Researcher: The target is 2,3,4,5-tetrahydropyridine-2,6-dicarboxylate N-acetyltransferase from Bacteroidota.

Target sequence: MYLYGASGHGKVVAEVAEESGYNIEAFIDENLMKEKVLNYPVLNEIPPHDIDVVISIGNNKVRKRIVEQGELFNYVTLFHPKAIVSKRVKIGEGTIVMPGATINALVRIGKHCIINTNASIDHDCTLEDFVHISPNAALGGNVYVGEGTHIGIGASVIQGITIGKWCTIGAGAVIISDIPDGCTVVGNPGKIIKSRSLKI

Starting nanobody, numbered sequentially along the chain: QVQLQESGGGLVQAGGSLRLSCAASGSDFRITRMGWYRQAPGKEREQVAGILEGGLKYYADSVKGRFTISRDNDTVYLQMNSLKPEDTAVYYCAANPAGEKRRRGDYAYWGQGTQVTVSS

The two are predicted to dock like this:
Amino acid sequence: MYLYGASGHGKVVAEVAEESGYNIEAFIDENLMKEKVLNYPVLNEIPPHDIDVVISIGNNKVRKRIVEQGELFNYVTLFHPKAIVSKRVKIGEGTIVMPGATINALVRIGKHCIINTNASIDHDCTLEDFVHISPNAALGGNVYVGEGTHIGIGASVIQGITIGKWCTIGAGAVIISDIPDGCTVVGNPGKIIKSRSLKI
Amino acid sequence: QVQLQESGGGLVQAGGSLRLSCAASGSDFRITRMGWYRQAPGKEREQVAGILEGGLKYYADSVKGRFTISRDNDTVYLQMNSLKPEDTAVYYCAANPAGEKRRRGDYAYWGQGTQVTVSS
């Protein structure tokens, strides 16, 4: 398989792939800054045949841009062996589930998400495509997270909350009310400090 | 409607060089992939090279090391060096809009083609 993105996040994803029994052929990177990462070659070109790929880039907008280029990759969903994932979940292609993450029953997770180290996602949550749940973040039951939203390190979301698209939830924020699209939220309790139109 | 216009074709001796260009016009949307294809007489059209908006490239094995694809916005270029008689073909520019997955050879828009002839 190939890892699309040879940065620091790429190193973490490479270890998940190795622990999951995958053979890594190379990294692919748009900016060739190094010849090797973790002793794997870094390519600035796509091989001329079909390849298995995971996008190993933390930025949600960049992962979406890469998908929108329309290459017909075989996107791999990665599960670390130390993740605890309910049998009653649905998880889309290209999503990465890190060590210590816990995903409870009836959760639905979209494509190209990152469920990071020790994140906990309680029952009946819905995460849309390109969502990043950062390390140690916790979602209560029946939480909805819109496309492209980033839940910061150690943030907490109480049950039944709807968080819109392309939001940024600050590290350690405590979310006790619904968040509209395009908002940046910080603090305990969470307060909107920035909002923008997603059409701009 | 998107229109692709190729230029730079012609007659060249073996070992020579040509530079093809193709400009896309009339697009109301983002063009994420551009590429070059060729068709020799009596043969099927084949992929030569492609380039993504992010700058990643791909080449057919038959041209790797001799041809270089590049892109400036919605204009794509093909630098063809060390040309061989086997490179004689009509060369087509192709482009895709942003969107869902497509096969590498499955392009929405095509140019009319430019003739490249490599003599012995």

Modeller: All structures here are computed rather than measured, so every effect on binding is a prediction.

Researcher: Does the binder mutant Arg30→Lys/Tyr58→Ala lose or gain affinity?

Modeller: It is predicted to lose a great deal. In the parent, Arg30 in CDR1 forms a salt bridge with target Glu68, while Tyr58 in CDR2 grazes target Ile46 and Glu71. The mutant cannot be placed reliably. Lysine keeps the charge, so its shorter reach or the missing tyrosine ring could be responsible.

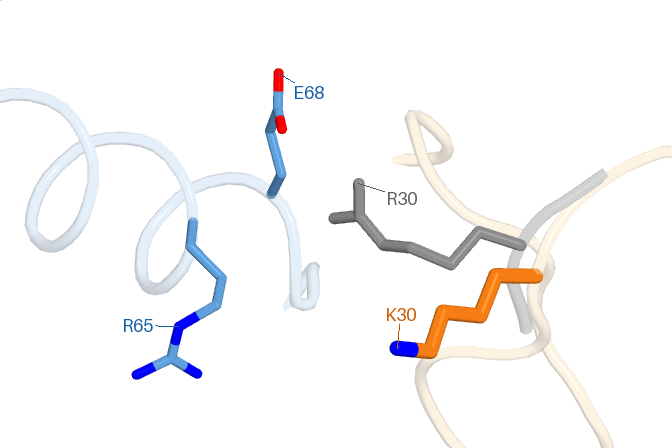
Arg30→Lys, with the old side chain gray, the new one orange, and target Arg65 and Glu68 blue. Dashes in these pictures mark polar contacts in a single prediction; the text goes by what most predictions agree on, which may be fewer bonds.

Researcher: Is Glu100→Gln a gain-of-affinity substitution?

Modeller: No, predicted affinity is about unchanged, and the parent stays. Either residue at this CDR3 position only brushes target Gly70, which suggests the charge matters little.

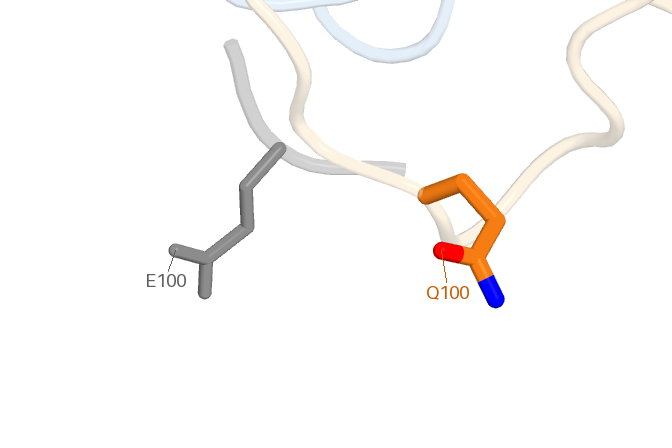
Glu100→Gln, with the old binder laid onto the new pose and no target residue close enough to draw.

Researcher: What's the likely effect of Glu53→Ser/Gly99→Lys?

Modeller: A loss in predicted binding. Binder Glu53 rests against target Gln69, which the shorter serine hardly reaches. Binder Gly99 shares a backbone hydrogen bond with target Glu68, whereas lysine finds no lasting contact. Either loss could matter, and a new salt bridge from binder Arg103 to target Asp50 apparently fails to compensate.

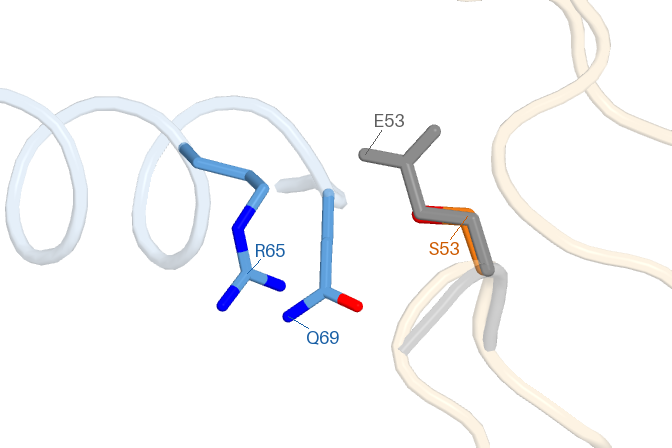
Glu53→Ser beside target Arg65 and Gln69.

Researcher: Is Thr32→Lys/Arg104→Ala something I'd regret ordering?

Modeller: Probably; modelled binding gets far worse. The parent's Thr32 lies against target Gln69, and its Arg104 hydrogen-bonds to the backbone of target Pro47 and Pro48. The mutant has no dependable pose. Alanine cannot make those side-chain bonds and lysine may crowd its site, but the effects cannot be separated.

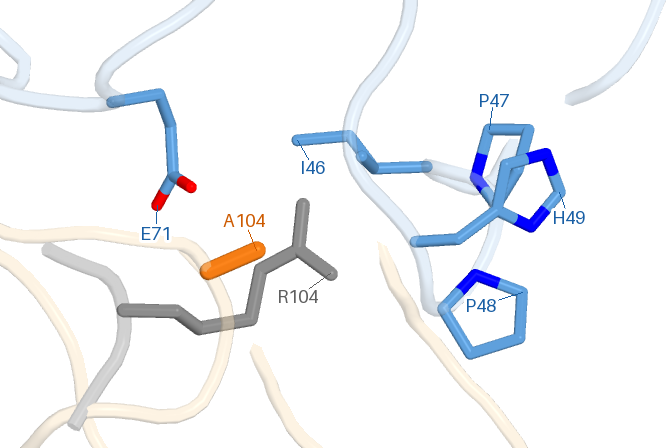
Arg104→Ala with target Ile46, Pro47, Pro48, His49 and Glu71.

Researcher: Does Gly54→Leu lose or gain affinity relative to the parent?

Modeller: It gains predicted affinity and becomes the parent. Glycine at this CDR2 position offers only a backbone hydrogen bond to target Gln69. Leucine keeps it and nestles against target Glu30 and the helix residues Arg65 and Ile66, as well as Gln69. It probably helps by covering the isoleucine and the carbon stretches of the polar side chains. Nearby, binder Lys57 gains a backbone bond to target Asn44, though binder Arg30 loses its salt bridge.

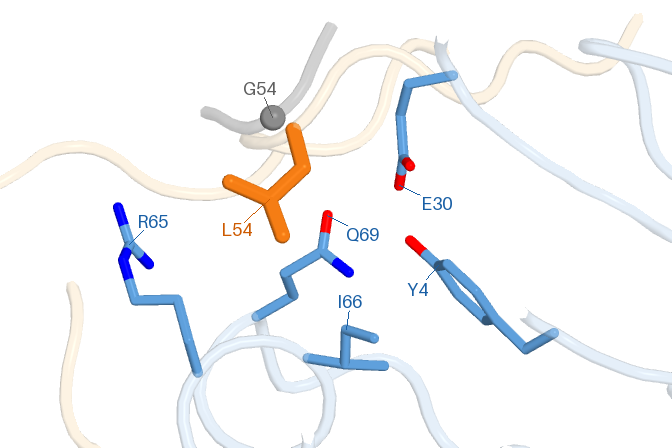
Gly54→Leu among target Tyr4, Glu30, Arg65, Ile66 and Gln69.

Researcher: Does Leu52→Phe improve affinity?

Modeller: No, it sharply reduces computed affinity. Binder Leu52 sits against target Glu71, and phenylalanine also reaches target Ile46, Gln69 and Phe73. Those added contacts do not explain the loss. The rigid ring may displace its neighbours, since binder Leu56 loses touch with target Glu30, and binder Lys101 with target Gly70.

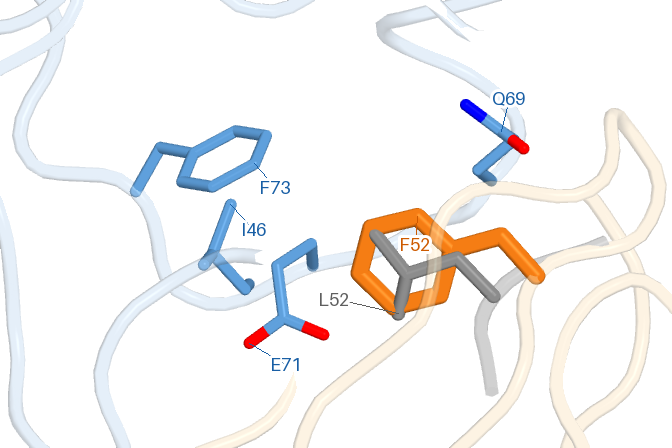
Leu52→Phe with target Ile46, Gln69, Glu71 and Phe73.

Researcher: What should I expect from Glu53→Asn?

Modeller: A large predicted loss in binding. In this parent, Glu53 makes a salt bridge to target Arg65 and a backbone hydrogen bond to target Gln69. With asparagine, no convincing complex emerges. Losing the negative charge beside that arginine is a plausible cause, consistent with the earlier serine-containing mutant.

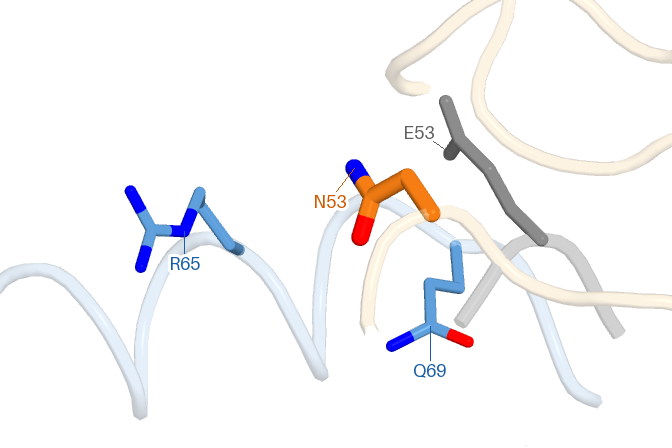
Glu53→Asn beside target Arg65 and Gln69.

Researcher: Would I regret ordering Leu54→His/Tyr59→Phe?

Modeller: Probably; binding is expected to be much weaker. The parent's Leu54 covers the patch around target Ile66, and its Tyr59 leans on target Glu45. The mutant's placement is uncertain. A polar histidine ring may suit that patch poorly, but the lost tyrosine hydroxyl could also count.

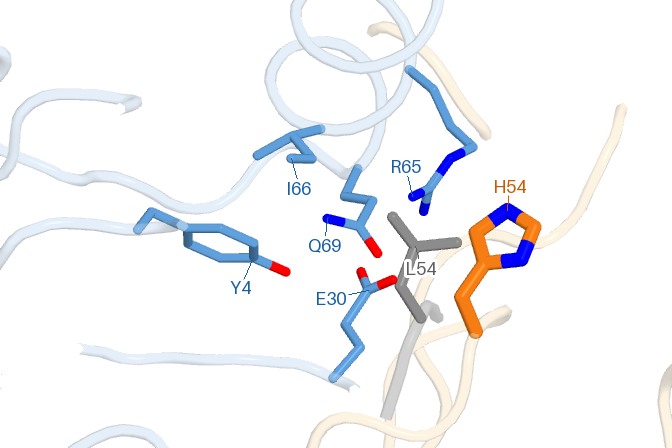
Leu54→His among target Tyr4, Glu30, Arg65, Ile66 and Gln69.

Researcher: Does Leu54→Phe/Leu56→Glu lose or gain affinity?

Modeller: It loses heavily in the prediction. Alongside Leu54, the parent's Leu56 contacts target Tyr4, Ile28, Asp29, Glu30 and Asn44. The mutant gives no trustworthy pose, but glutamate would plausibly be repelled by the two acids and be ill suited to the nonpolar neighbours. Phenylalanine may also be too bulky.

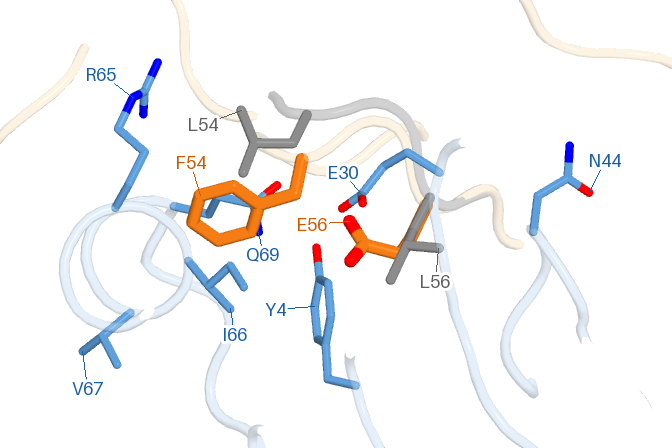
Leu54→Phe/Leu56→Glu laid onto the parent's pose, with target residues including Tyr4, Glu30, Asn44 and Ile66.

Researcher: Is Leu54→Asn/Glu100→Thr a gain-of-affinity pair?

Modeller: No, modelled affinity falls steeply. The parent's Leu54 fits against the target helix while its Glu100 only skims target Gly70, and the mutant has no well-defined binding position. Since position 100 tolerates glutamine, I suspect the swap of leucine for a polar amide, though this pair does not isolate it.

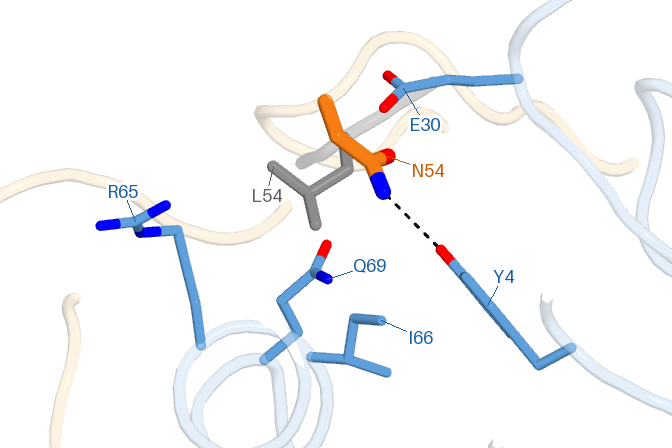
Leu54→Asn among target Tyr4, Glu30, Arg65, Ile66 and Gln69.

Researcher: What's the likely effect of Leu54→Gly/Leu56→Ile?

Modeller: No real change in predicted binding, so the parent keeps both leucines. Binder Gly54 retains only the backbone bond to target Gln69. Binder Ile56 covers much the same surface as leucine, trading target Asp29 for Ile46. Binder Arg30 and Gly99 also regain their bonds to target Glu68, and together these changes may offset the missing side chain.

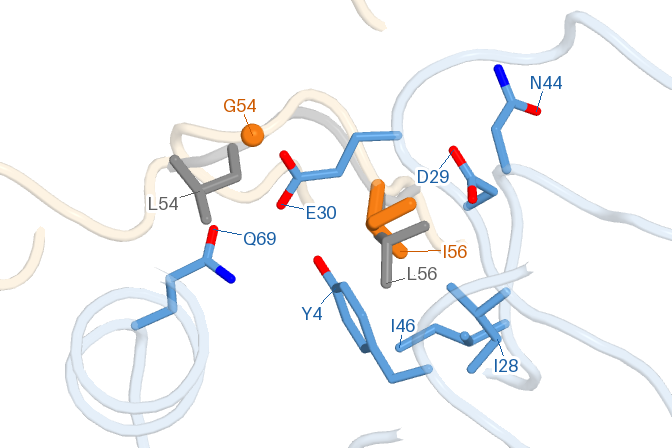
Leu54→Gly/Leu56→Ile with target Tyr4, Ile28, Asp29, Glu30, Asn44, Ile46 and Gln69.

Researcher: Is Leu54→Tyr an order I'd regret?

Modeller: Probably; computed binding gets far worse. Leucine's contacts with target Glu30, Arg65, Ile66 and Gln69 give way to a complex that cannot be modelled with confidence. This single mutation suggests that the site accommodates a large ring poorly, in keeping with the histidine and phenylalanine mutants.

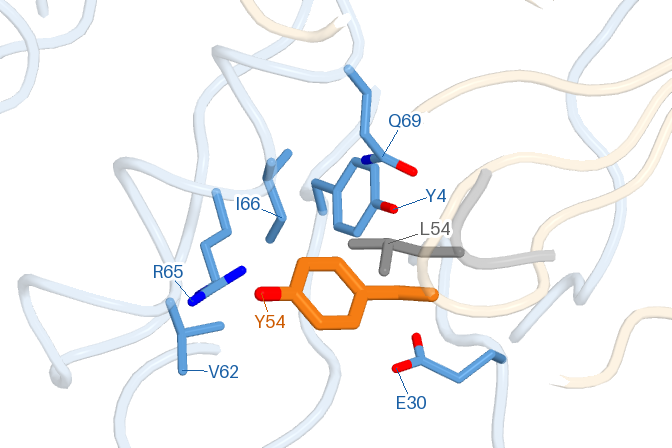
Leu54→Tyr among target Tyr4, Glu30, Val62, Arg65, Ile66 and Gln69.

Researcher: Does affinity fall or rise with Leu54→Gly/Tyr58→Trp?

Modeller: It is predicted to fall. Glycine only grazes the patch that leucine covers, while tryptophan meets the same target residues as tyrosine, Ile46 and Pro48. Binder Arg33 and Leu52 both shift from target Glu71 to Leu72, which costs a salt bridge. The larger ring seems not to make up for these losses.

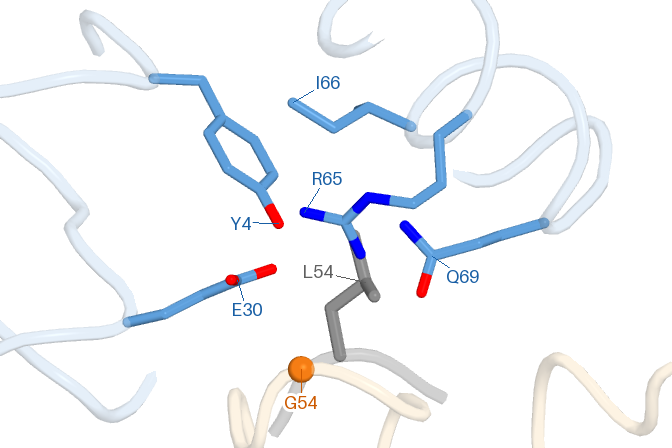
Leu54→Gly among target Tyr4, Glu30, Arg65, Ile66 and Gln69.

Researcher: Is Thr32→Asn/Lys101→Asn a gain-of-affinity pair?

Modeller: Yes, predicted affinity improves, and this becomes the parent. Binder Asn32 keeps threonine's contact with target Gln69 and adds Gly70. In CDR3, Asn101 lies against target Gly70 and Leu72 as lysine does, but also hydrogen-bonds to the backbone of target Val67 and Gly70. A short amide seems suited to the backbone exposed where the helix ends, although either mutation could contribute.

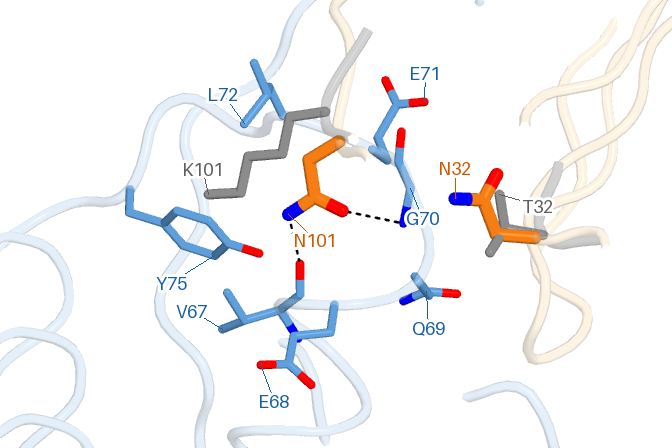
Thr32→Asn/Lys101→Asn with target Val67 through Leu72 and Tyr75.

Researcher: What's the likely effect of Phe29→Gly/Asn32→Thr?

Modeller: A gain in modelled binding, so both mutations carry forward. Neither residue at binder position 29 holds a contact with the target, and the restored Thr32 keeps target Gln69 while giving up Gly70. The benefit may be indirect, perhaps through a resettled CDR1: binder Arg30 now hydrogen-bonds to the backbone of target Glu68, and binder Asn101 to that of target Glu71.

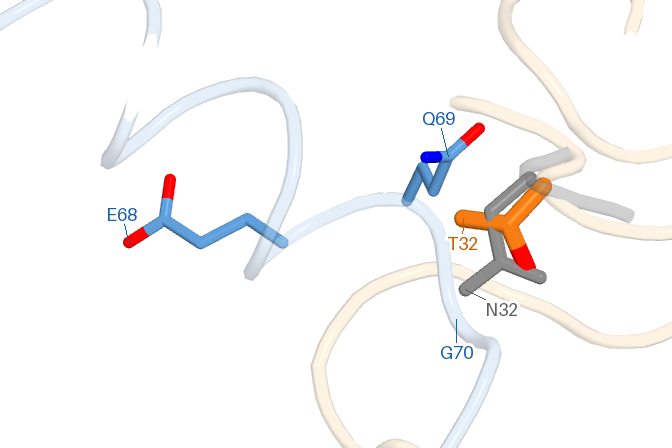
Asn32→Thr beside target Glu68, Gln69 and Gly70.

Researcher: Would I regret ordering Arg33→Tyr?

Modeller: Probably; predicted binding drops sharply. Binder Arg33 lies across target Gly70 and Glu71, hydrogen-bonding to the backbone of the first and forming a salt bridge with the second. Tyrosine merely brushes target Ile46, Gln69 and Glu71, and binder Arg30 ends up near the like charge of target Arg65. This acidic loop appears to favor arginine's charge and reach.

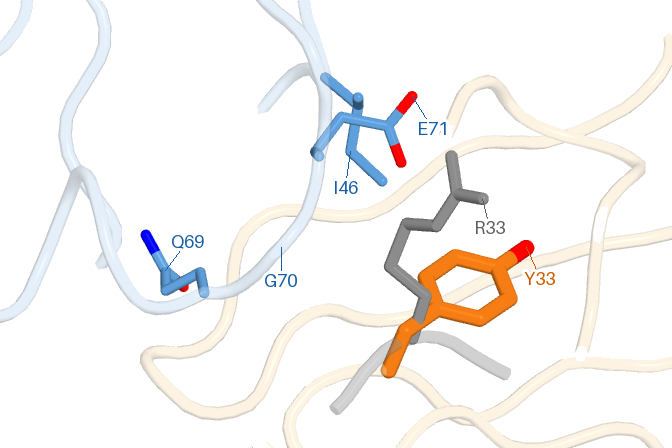
Arg33→Tyr with target Ile46, Gln69, Gly70 and Glu71.

Researcher: Does Thr32→Met/Asn101→Glu lose or gain affinity?

Modeller: It is expected to lose a great deal. Methionine adds target Glu68 to threonine's contact with Gln69. Binder Glu101 keeps only target Leu72, losing asparagine's hydrogen bonds to the backbone of target Val67, Gly70 and Glu71. A carboxylate cannot donate such bonds and may be repelled by nearby acids, though methionine could share the blame.

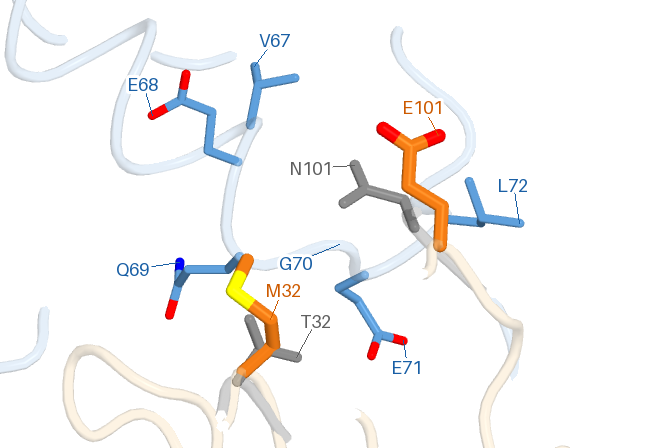
Thr32→Met/Asn101→Glu with target Val67 through Leu72.

Researcher: Which design comes out best overall?

Modeller: The one carrying Phe29→Gly/Gly54→Leu/Lys101→Asn, which has a confidently modelled interface and is predicted to bind far better than the start.

Its sequence is: QVQLQESGGGLVQAGGSLRLSCAASGSDGRITRMGWYRQAPGKEREQVAGILELGLKYYADSVKGRFTISRDNDTVYLQMNSLKPEDTAVYYCAANPAGENRRRGDYAYWGQGTQVTVSS

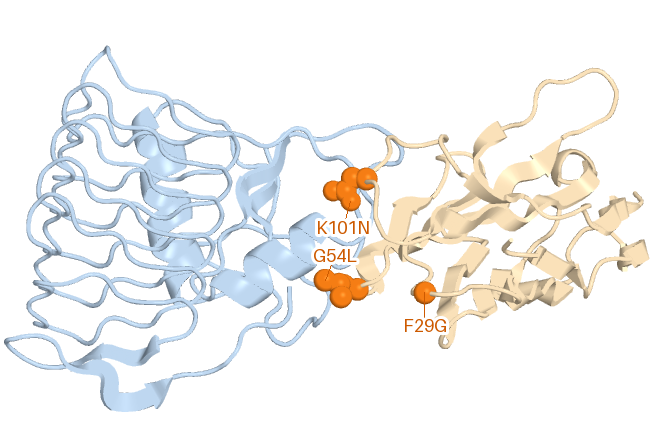
The whole final complex, with the target pale blue, the binder pale orange and the side chains that differ from the start as orange spheres.

Researcher: What does this target want from a binder?

Modeller: The predictions favor hydrogen-bond donors and well-placed positive charges along the target's helix end and loop, Val67 to Leu72. Binder Asn101 bonds to the backbone there, binder Arg33 and Arg104 pair with target Glu71, and binder Arg103 reaches target Asp50. Of these, only Arg33 has the support of a single mutation.

In the binder's CDR2, they favor medium aliphatic side chains: leucine at 52, leucine at 54 against the target helix, and leucine or perhaps isoleucine at 56. They also favor keeping Glu53, although its salt bridge is absent from the final model. Binder Lys57 contributes through backbone bonds to target Asn44 and Ile46, with binder Tyr58 and Tyr59 resting on the same loop.

They argue against phenylalanine at binder position 52, asparagine at 53, and tyrosine at 33 or 54. Paired mutations add more tentative warnings against other rings or polar groups at 54, acids at 56 or 101, long side chains at 32, and alanine at 58 or 104.